Student: How does a helical binder hold on to a site that mixes strand-borne aromatic and greasy side chains with polar loops and charged helices? The target is an SRPBCC family protein from Actinomycetota, possibly just one domain of it.

Target sequence: MFVHYYTHVPLNISEVEKRLDRVKNRLGDMADVAYREGEQLRSKVSPWVEGFAKEVEMEIGTAEIHRTGIAYPMKWTATGAEVLFPQLNADLLLAHVGQDMTRISVQGTYKPPLGVVGRIADRVILGRFAEATIRNWVDRLAEALMDESLFTNEAGE

Starting minibinder, 65 residues: SNGLSLEEQIAELDRIVQGYVAQLQQIGAENPDPEDPDVKRRDQAIIRKIVAVQARIRALHRALQ

Tutor: It has to cover the nonpolar patches while giving buried polar groups partners to replace water. Here two binder helices lie against the target's strands, reaching its Gln99 loop at one end and its Arg135 helix at the other. All the structures and outcomes we discuss are computed predictions, untested by experiment.

Student: What should I expect from H61Y for target engagement?

Tutor: Stronger engagement is predicted, so this variant becomes the current lead. On the binder's second helix, His61 rests against the target's Tyr5 and Arg135, and Tyr61 keeps both partners. Its larger ring may cover the neighboring aromatic and guanidinium groups better.

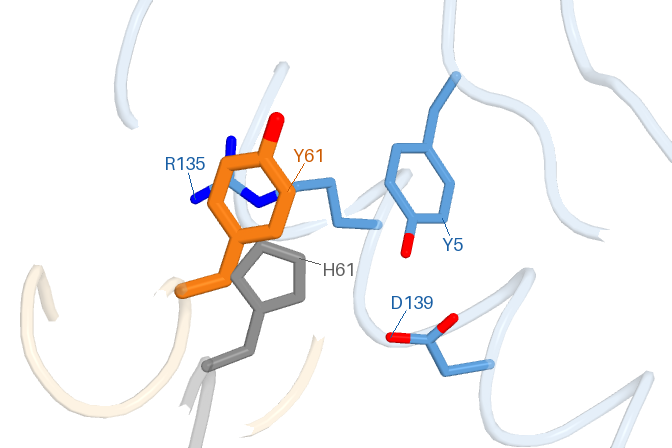
H61Y is shown near Tyr5, Arg135 and Asp139, with the old side chain gray, the new one orange and target residues blue. Throughout, dashed lines are the polar contacts of just the one model drawn; the text follows the consensus of the predictions, so the two can differ.

Student: Is the Y61P variant worse at binding than the current lead?

Tutor: Yes, it is predicted to be far worse, and no reliable binding arrangement emerges. Proline removes the aromatic ring lying against the target's Tyr5 and Arg135. It also lacks a backbone NH, so it may disrupt the helix.

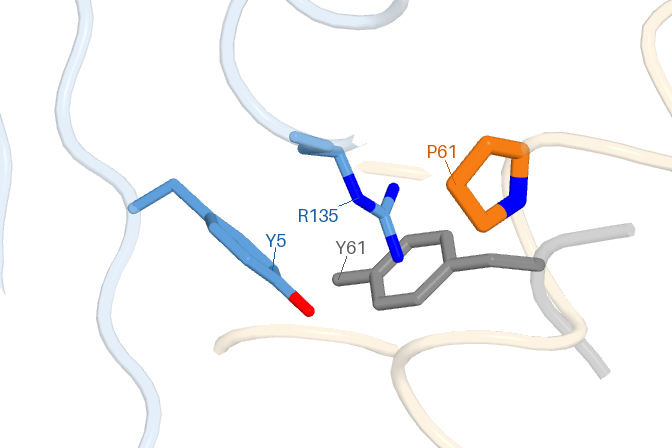
Y61P is shown beside the target's Tyr5 and Arg135.

Student: What does Y61D do to affinity?

Tutor: It lowers predicted affinity sharply, leaving the binder's placement uncertain. Aspartate might seem a natural partner for the target's Arg135, but it is short and offers no broad face to Tyr5. Charge apparently cannot replace the ring's packing.

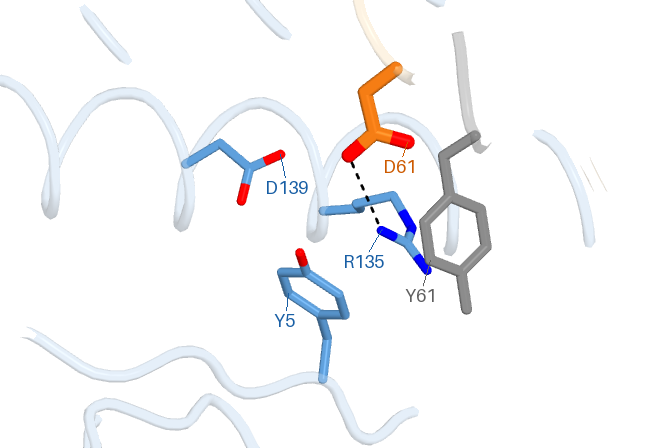
Y61D is shown with the target's Tyr5, Arg135 and Asp139.

Student: Is V21N worth pursuing for binding?

Tutor: No, it is expected to bind much worse, with no trustworthy complex. Val21, on the binder's first helix, nestles against the target's His8 and Val97. Asparagine is similar in size but polar, and burying an amide there probably costs hydration that the site cannot repay.

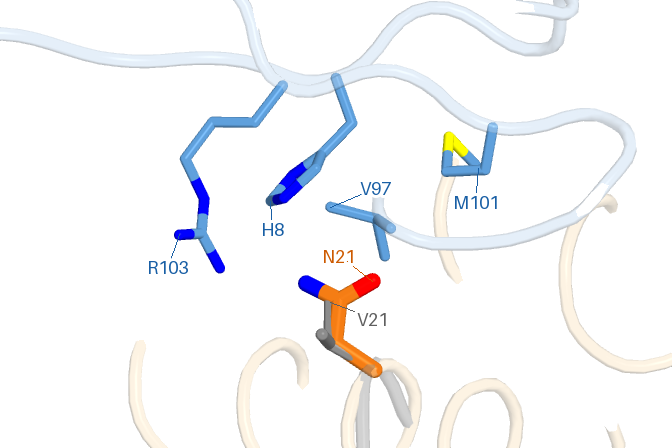
V21N, overlaid on the earlier design's pose, is shown near the target's His8, Val97, Met101 and Arg103.

Student: How should D14N together with I27L affect engagement?

Tutor: Predicted engagement is stronger, and both substitutions enter the current lead. Both sit on the first helix. Asp14 hydrogen-bonds to the target's Tyr6 and lies against it, whereas Asn14 only grazes it in this model. Neither isoleucine nor leucine at 27 makes lasting target contact. The contacts don't explain the gain, and neither substitution can be credited alone.

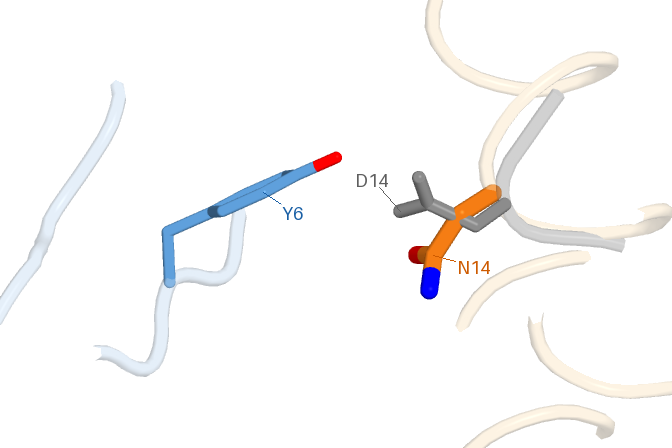
D14N is shown beside the target's Tyr6.

Student: Does the variant with R58V and Q65H bind worse than the current lead?

Tutor: Yes, far worse by prediction, and it finds no dependable position. The binder's Arg58, on the second helix, hydrogen-bonds to the target's Thr7 and lies against Asp139, while its terminal Gln65 touches Leu41. Valine has neither arginine's reach nor its hydrogen-bond donors, a plausible cause, though His65 could contribute too.

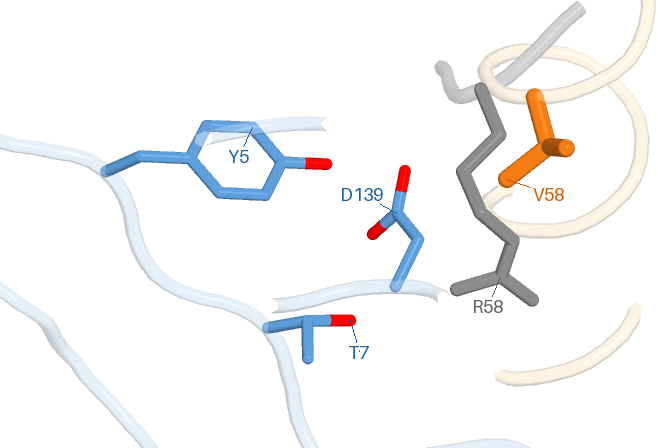
R58V is shown near the target's Tyr5, Thr7 and Asp139.

Student: What do D43K and Y61H together do to affinity?

Tutor: Predicted affinity holds about steady, so the current lead stays. On the second helix, Asp43 has no consistent partner, but Lys43 forms a salt bridge with the target's Asp100. His61 still meets Tyr5 and Arg135. The binder's Arg62 also gains a salt bridge to Glu143, while its Val21 loses Val97. Since tyrosine earlier outperforms histidine, the new charge pairs may be offsetting a weaker ring.

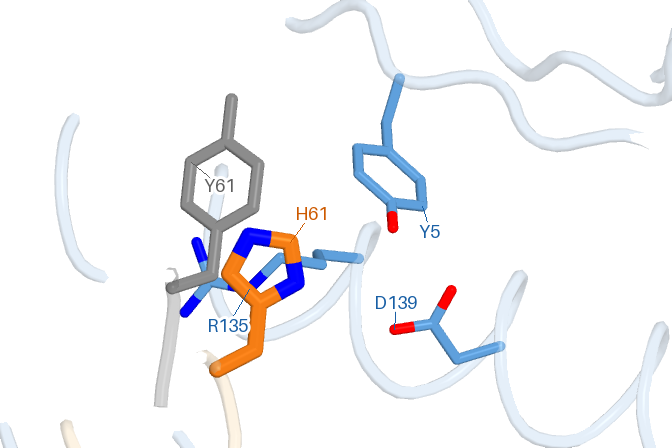
Y61H is shown with the target's Tyr5, Arg135 and Asp139.

Student: Is V21F worth pursuing?

Tutor: No, its predicted binding is much weaker, and the model cannot place it convincingly. Phenylalanine is nonpolar like valine, but probably too bulky for the space beside the target's His8 and Val97. Taken with V21N, this suggests that both size and polarity matter here.

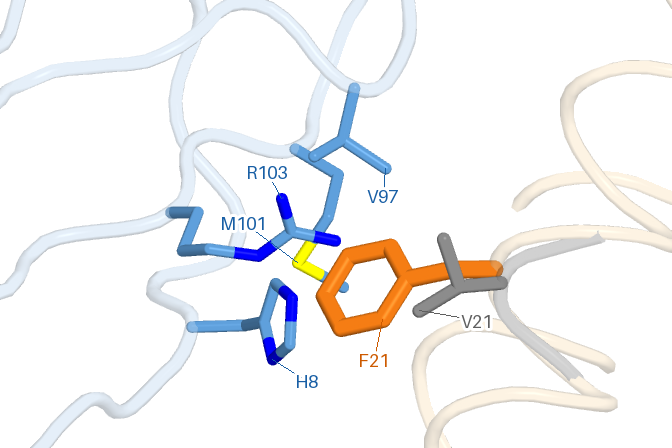
V21F, overlaid on the earlier design's pose, is shown near the target's His8, Val97, Met101 and Arg103.

Student: What is the likely consequence of N14I for engagement?

Tutor: Much weaker engagement is predicted. Asn14 brushes the target's Tyr6, whereas Ile14 has no stable partner and the binder sits differently on the target. Isoleucine's side chain cannot hydrogen-bond, so a polar group here may help set the orientation, though such a light contact hardly explains so large a drop.

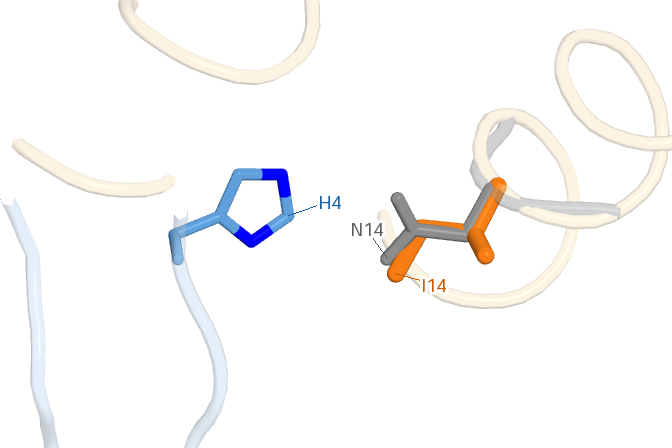
N14I is shown near the target's His4, with the old binder overlaid on the new pose.

Student: Is the variant combining Y61T and Q65E a worse binder than the current lead?

Tutor: Yes, it is computed to be far worse, with no credible docking. Threonine gives up the ring that covers the target's Tyr5 and Arg135, and glutamate puts a charge where Gln65 touches Leu41. Losing the ring fits the proline and aspartate results, but these two effects cannot be separated.

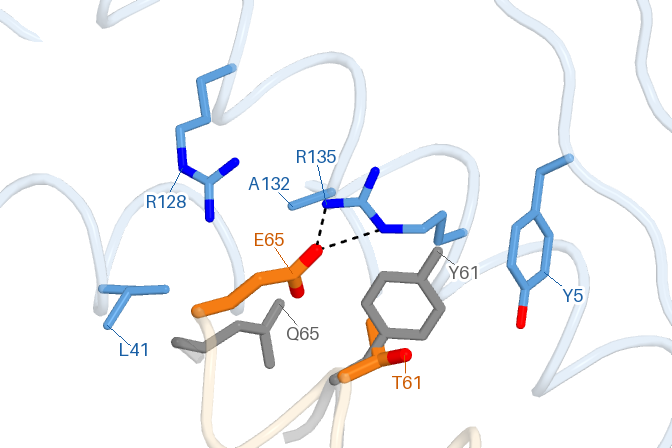
Q65E and Y61T are shown with the target's Tyr5, Leu41, Arg128, Ala132 and Arg135.

Student: What does G28E do to affinity?

Tutor: It raises predicted affinity, and Glu28 joins the current lead. Gly28, on the first helix, makes no persistent target contact. Glutamate reaches the target's Gly98 and Gln99, lying against both and hydrogen-bonding to the Gln99 backbone. That added foothold may help, as may replacing glycine, which tends to destabilize helices.

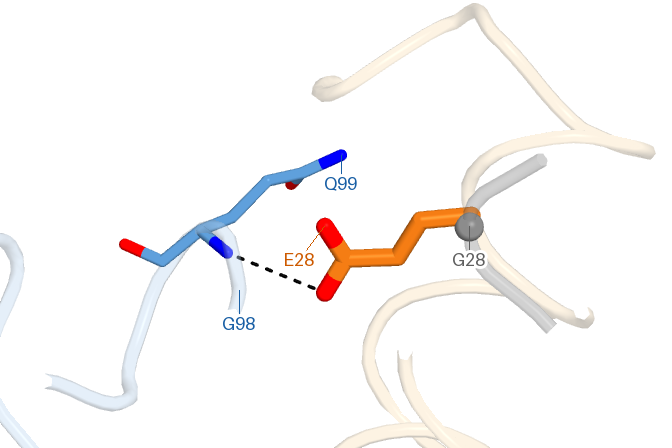
G28E is shown beside the target's Gly98 and Gln99.

Student: Is Y61K worth pursuing for binding?

Tutor: No, it is modelled as binding far worse. Lys61 keeps contact with the target's Arg135 but loses Tyr5, and the binder's Gln54 no longer rests against Thr7. A flexible, positive chain seems a poor stand-in for a flat ring next to an arginine.

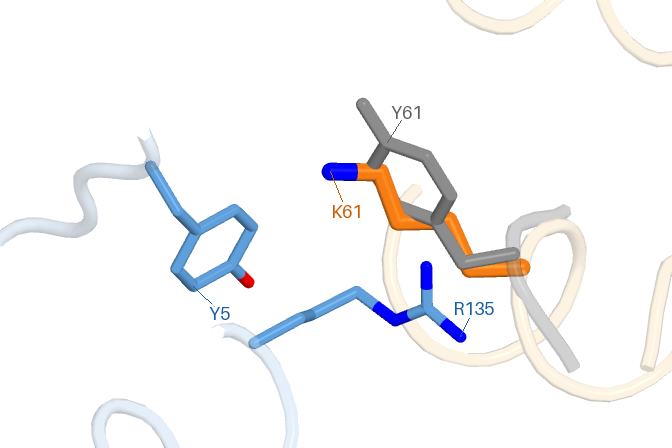
Y61K is shown with the target's Tyr5 and Arg135.

Student: What would you predict for engagement with Q65F?

Tutor: Probably weaker engagement, so the current lead stays. At the binder's tip, Gln65 only skims the target's Leu41, Ala132 and Arg135. Phe65 settles against Leu41, Arg128 and Phe129, which looks like good chemistry for an aromatic ring. The contacts don't account for the decline, and extra packing evidently guarantees nothing.

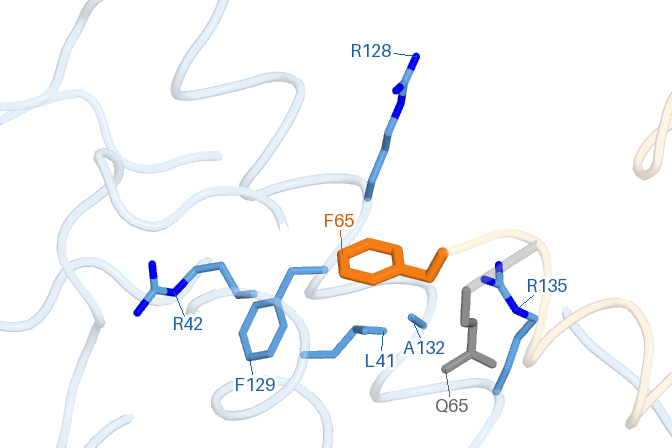
Q65F is shown among the target's Leu41, Arg42, Arg128, Phe129, Ala132 and Arg135.

Student: Does I47L with Y61R bind worse than the current lead?

Tutor: Yes, the prediction is much worse. On the second helix, Leu47 keeps isoleucine's contacts with the target's Asp100 and Met101. Arg61 still meets Tyr5 and Arg135 but brings its positive charge close to Arg135's, and the binder's Gln54 loses its packing against Thr7. Repulsion is a reasonable suspect, although leucine is not cleared.

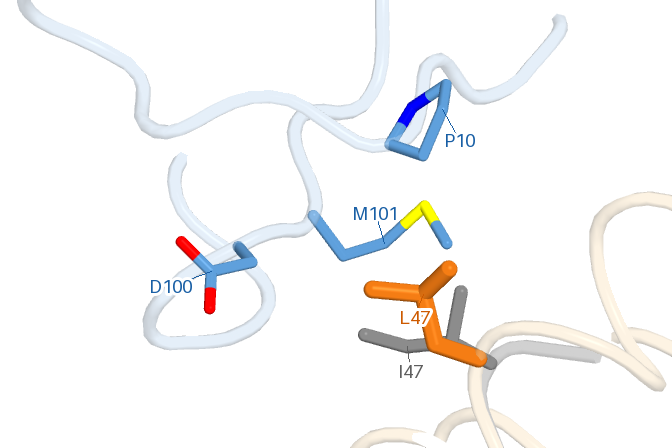
I47L is shown near the target's Pro10, Asp100 and Met101.

Student: How does Q25Y change affinity?

Tutor: It lowers computed affinity greatly. Gln25, on the first helix, lightly touches the target's His96 and Val97, while Tyr25 holds no regular contact. The ring may not fit this edge of the interface, but the slight contact lost leaves the size of the drop unexplained.

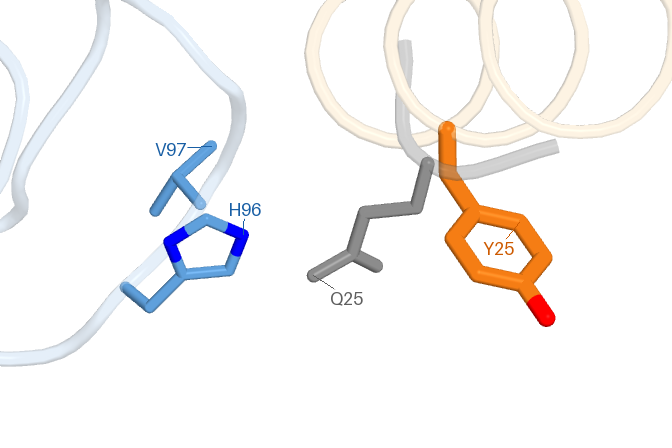
Q25Y is shown beside the target's His96 and Val97.

Student: Is N14E with E28A worth pursuing?

Tutor: No, the pair is expected to bind far worse. In the current lead's model, Asn14 hydrogen-bonds to the target's Tyr6, whereas the longer Glu14 merely leans on it. Ala28 loses glutamate's hold on Gly98 and Gln99, and the binder's Val21 loses His8. The first helix appears to loosen at several points, and either substitution could be responsible.

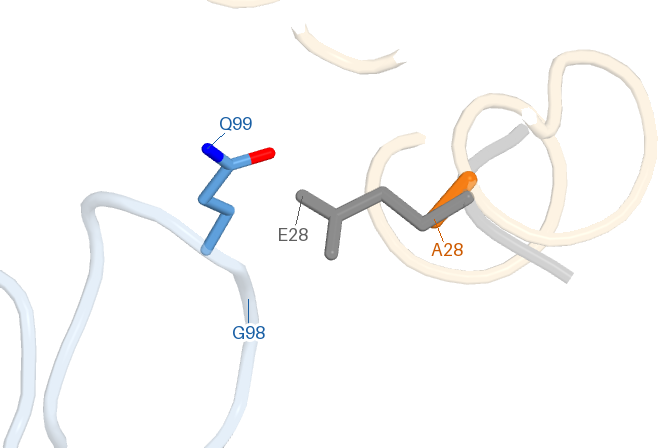
E28A is shown with the target's Gly98 and Gln99.

Student: What should L24Y mean for engagement?

Tutor: Probably no real change, and Leu24 is kept. On the first helix, leucine rests on the target's Met101. Tyrosine adds Val97 and Gly98, plus hydrogen bonds to the backbone of Gln99 and Asp100. Elsewhere, the binder's Gln25, Ile47 and Arg58 gain contacts with Val97, Pro10 and Thr7 respectively, while its Val21 loses Val97. The ring appears to fit, but rearranged packing may cancel its benefit.

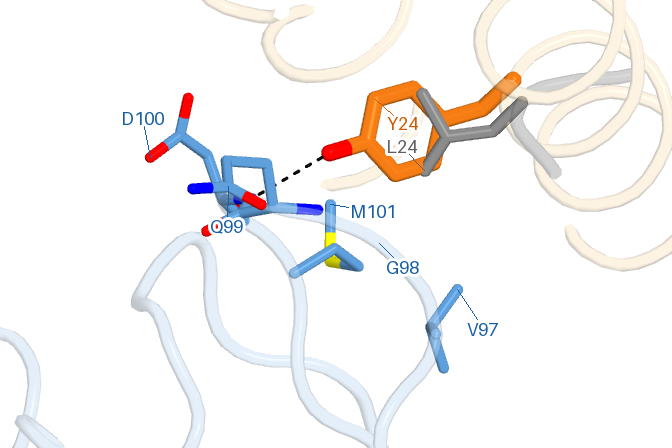
L24Y is shown along the target's Val97, Gly98, Gln99, Asp100 and Met101.

Student: Is the E28Q variant worse at binding than the current lead?

Tutor: Yes, it is predicted to be far worse. Gln28 keeps the contact with the target's Gly98 and the hydrogen bond to the Gln99 backbone, but stops packing against Gln99, while the binder's Ile47 gains Pro10. Such small shifts explain little. A charged carboxylate may accept that hydrogen bond more strongly than an amide, and simply replacing glycine is apparently not enough.

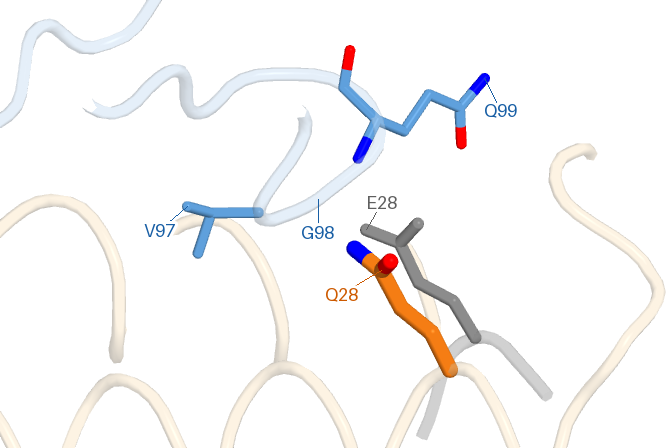
E28Q is shown near the target's Val97, Gly98 and Gln99.

Student: Which design is best overall?

Tutor: The one carrying H61Y, D14N, I27L and G28E. It is predicted to bind far better than the starting design, with a confidently modelled interface.

Its sequence: SNGLSLEEQIAELNRIVQGYVAQLQQLEAENPDPEDPDVKRRDQAIIRKIVAVQARIRALYRALQ

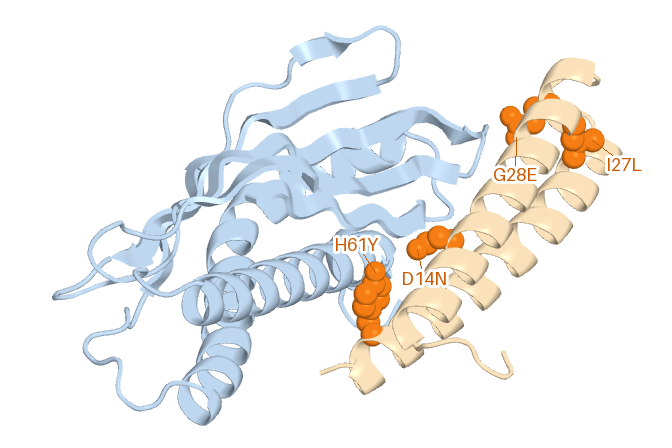
The whole final complex is shown with the target pale blue, the binder pale orange and the side chains that differ from the start as orange spheres.

Student: So what does this target want from a binder?

Tutor: The predictions favor an aromatic ring at binder position 61, preferably tyrosine, against the target's Tyr5 and Arg135. They favor a small nonpolar side chain at 21 against His8 and Val97, and glutamate at 28 to reach the Gln99 backbone. Position 14 seems to suit a short polar residue beside Tyr6.

The modelled interface also rests on binder positions never varied alone. Gln18 hydrogen-bonds to the target's Tyr6 and Arg103, Gln54 does so to Thr7 and His8, and Arg58 lies against Asp139. Ile47 and Ile50 cover Met101, along with Leu24, where tyrosine is tolerated.

The predictions argue against proline or charged residues at 61, asparagine or a bulky ring at 21, isoleucine at 14, glutamine at 28, and tyrosine at 25 or phenylalanine at 65. Overall, they favor matching size and polarity at each position over simply adding contacts.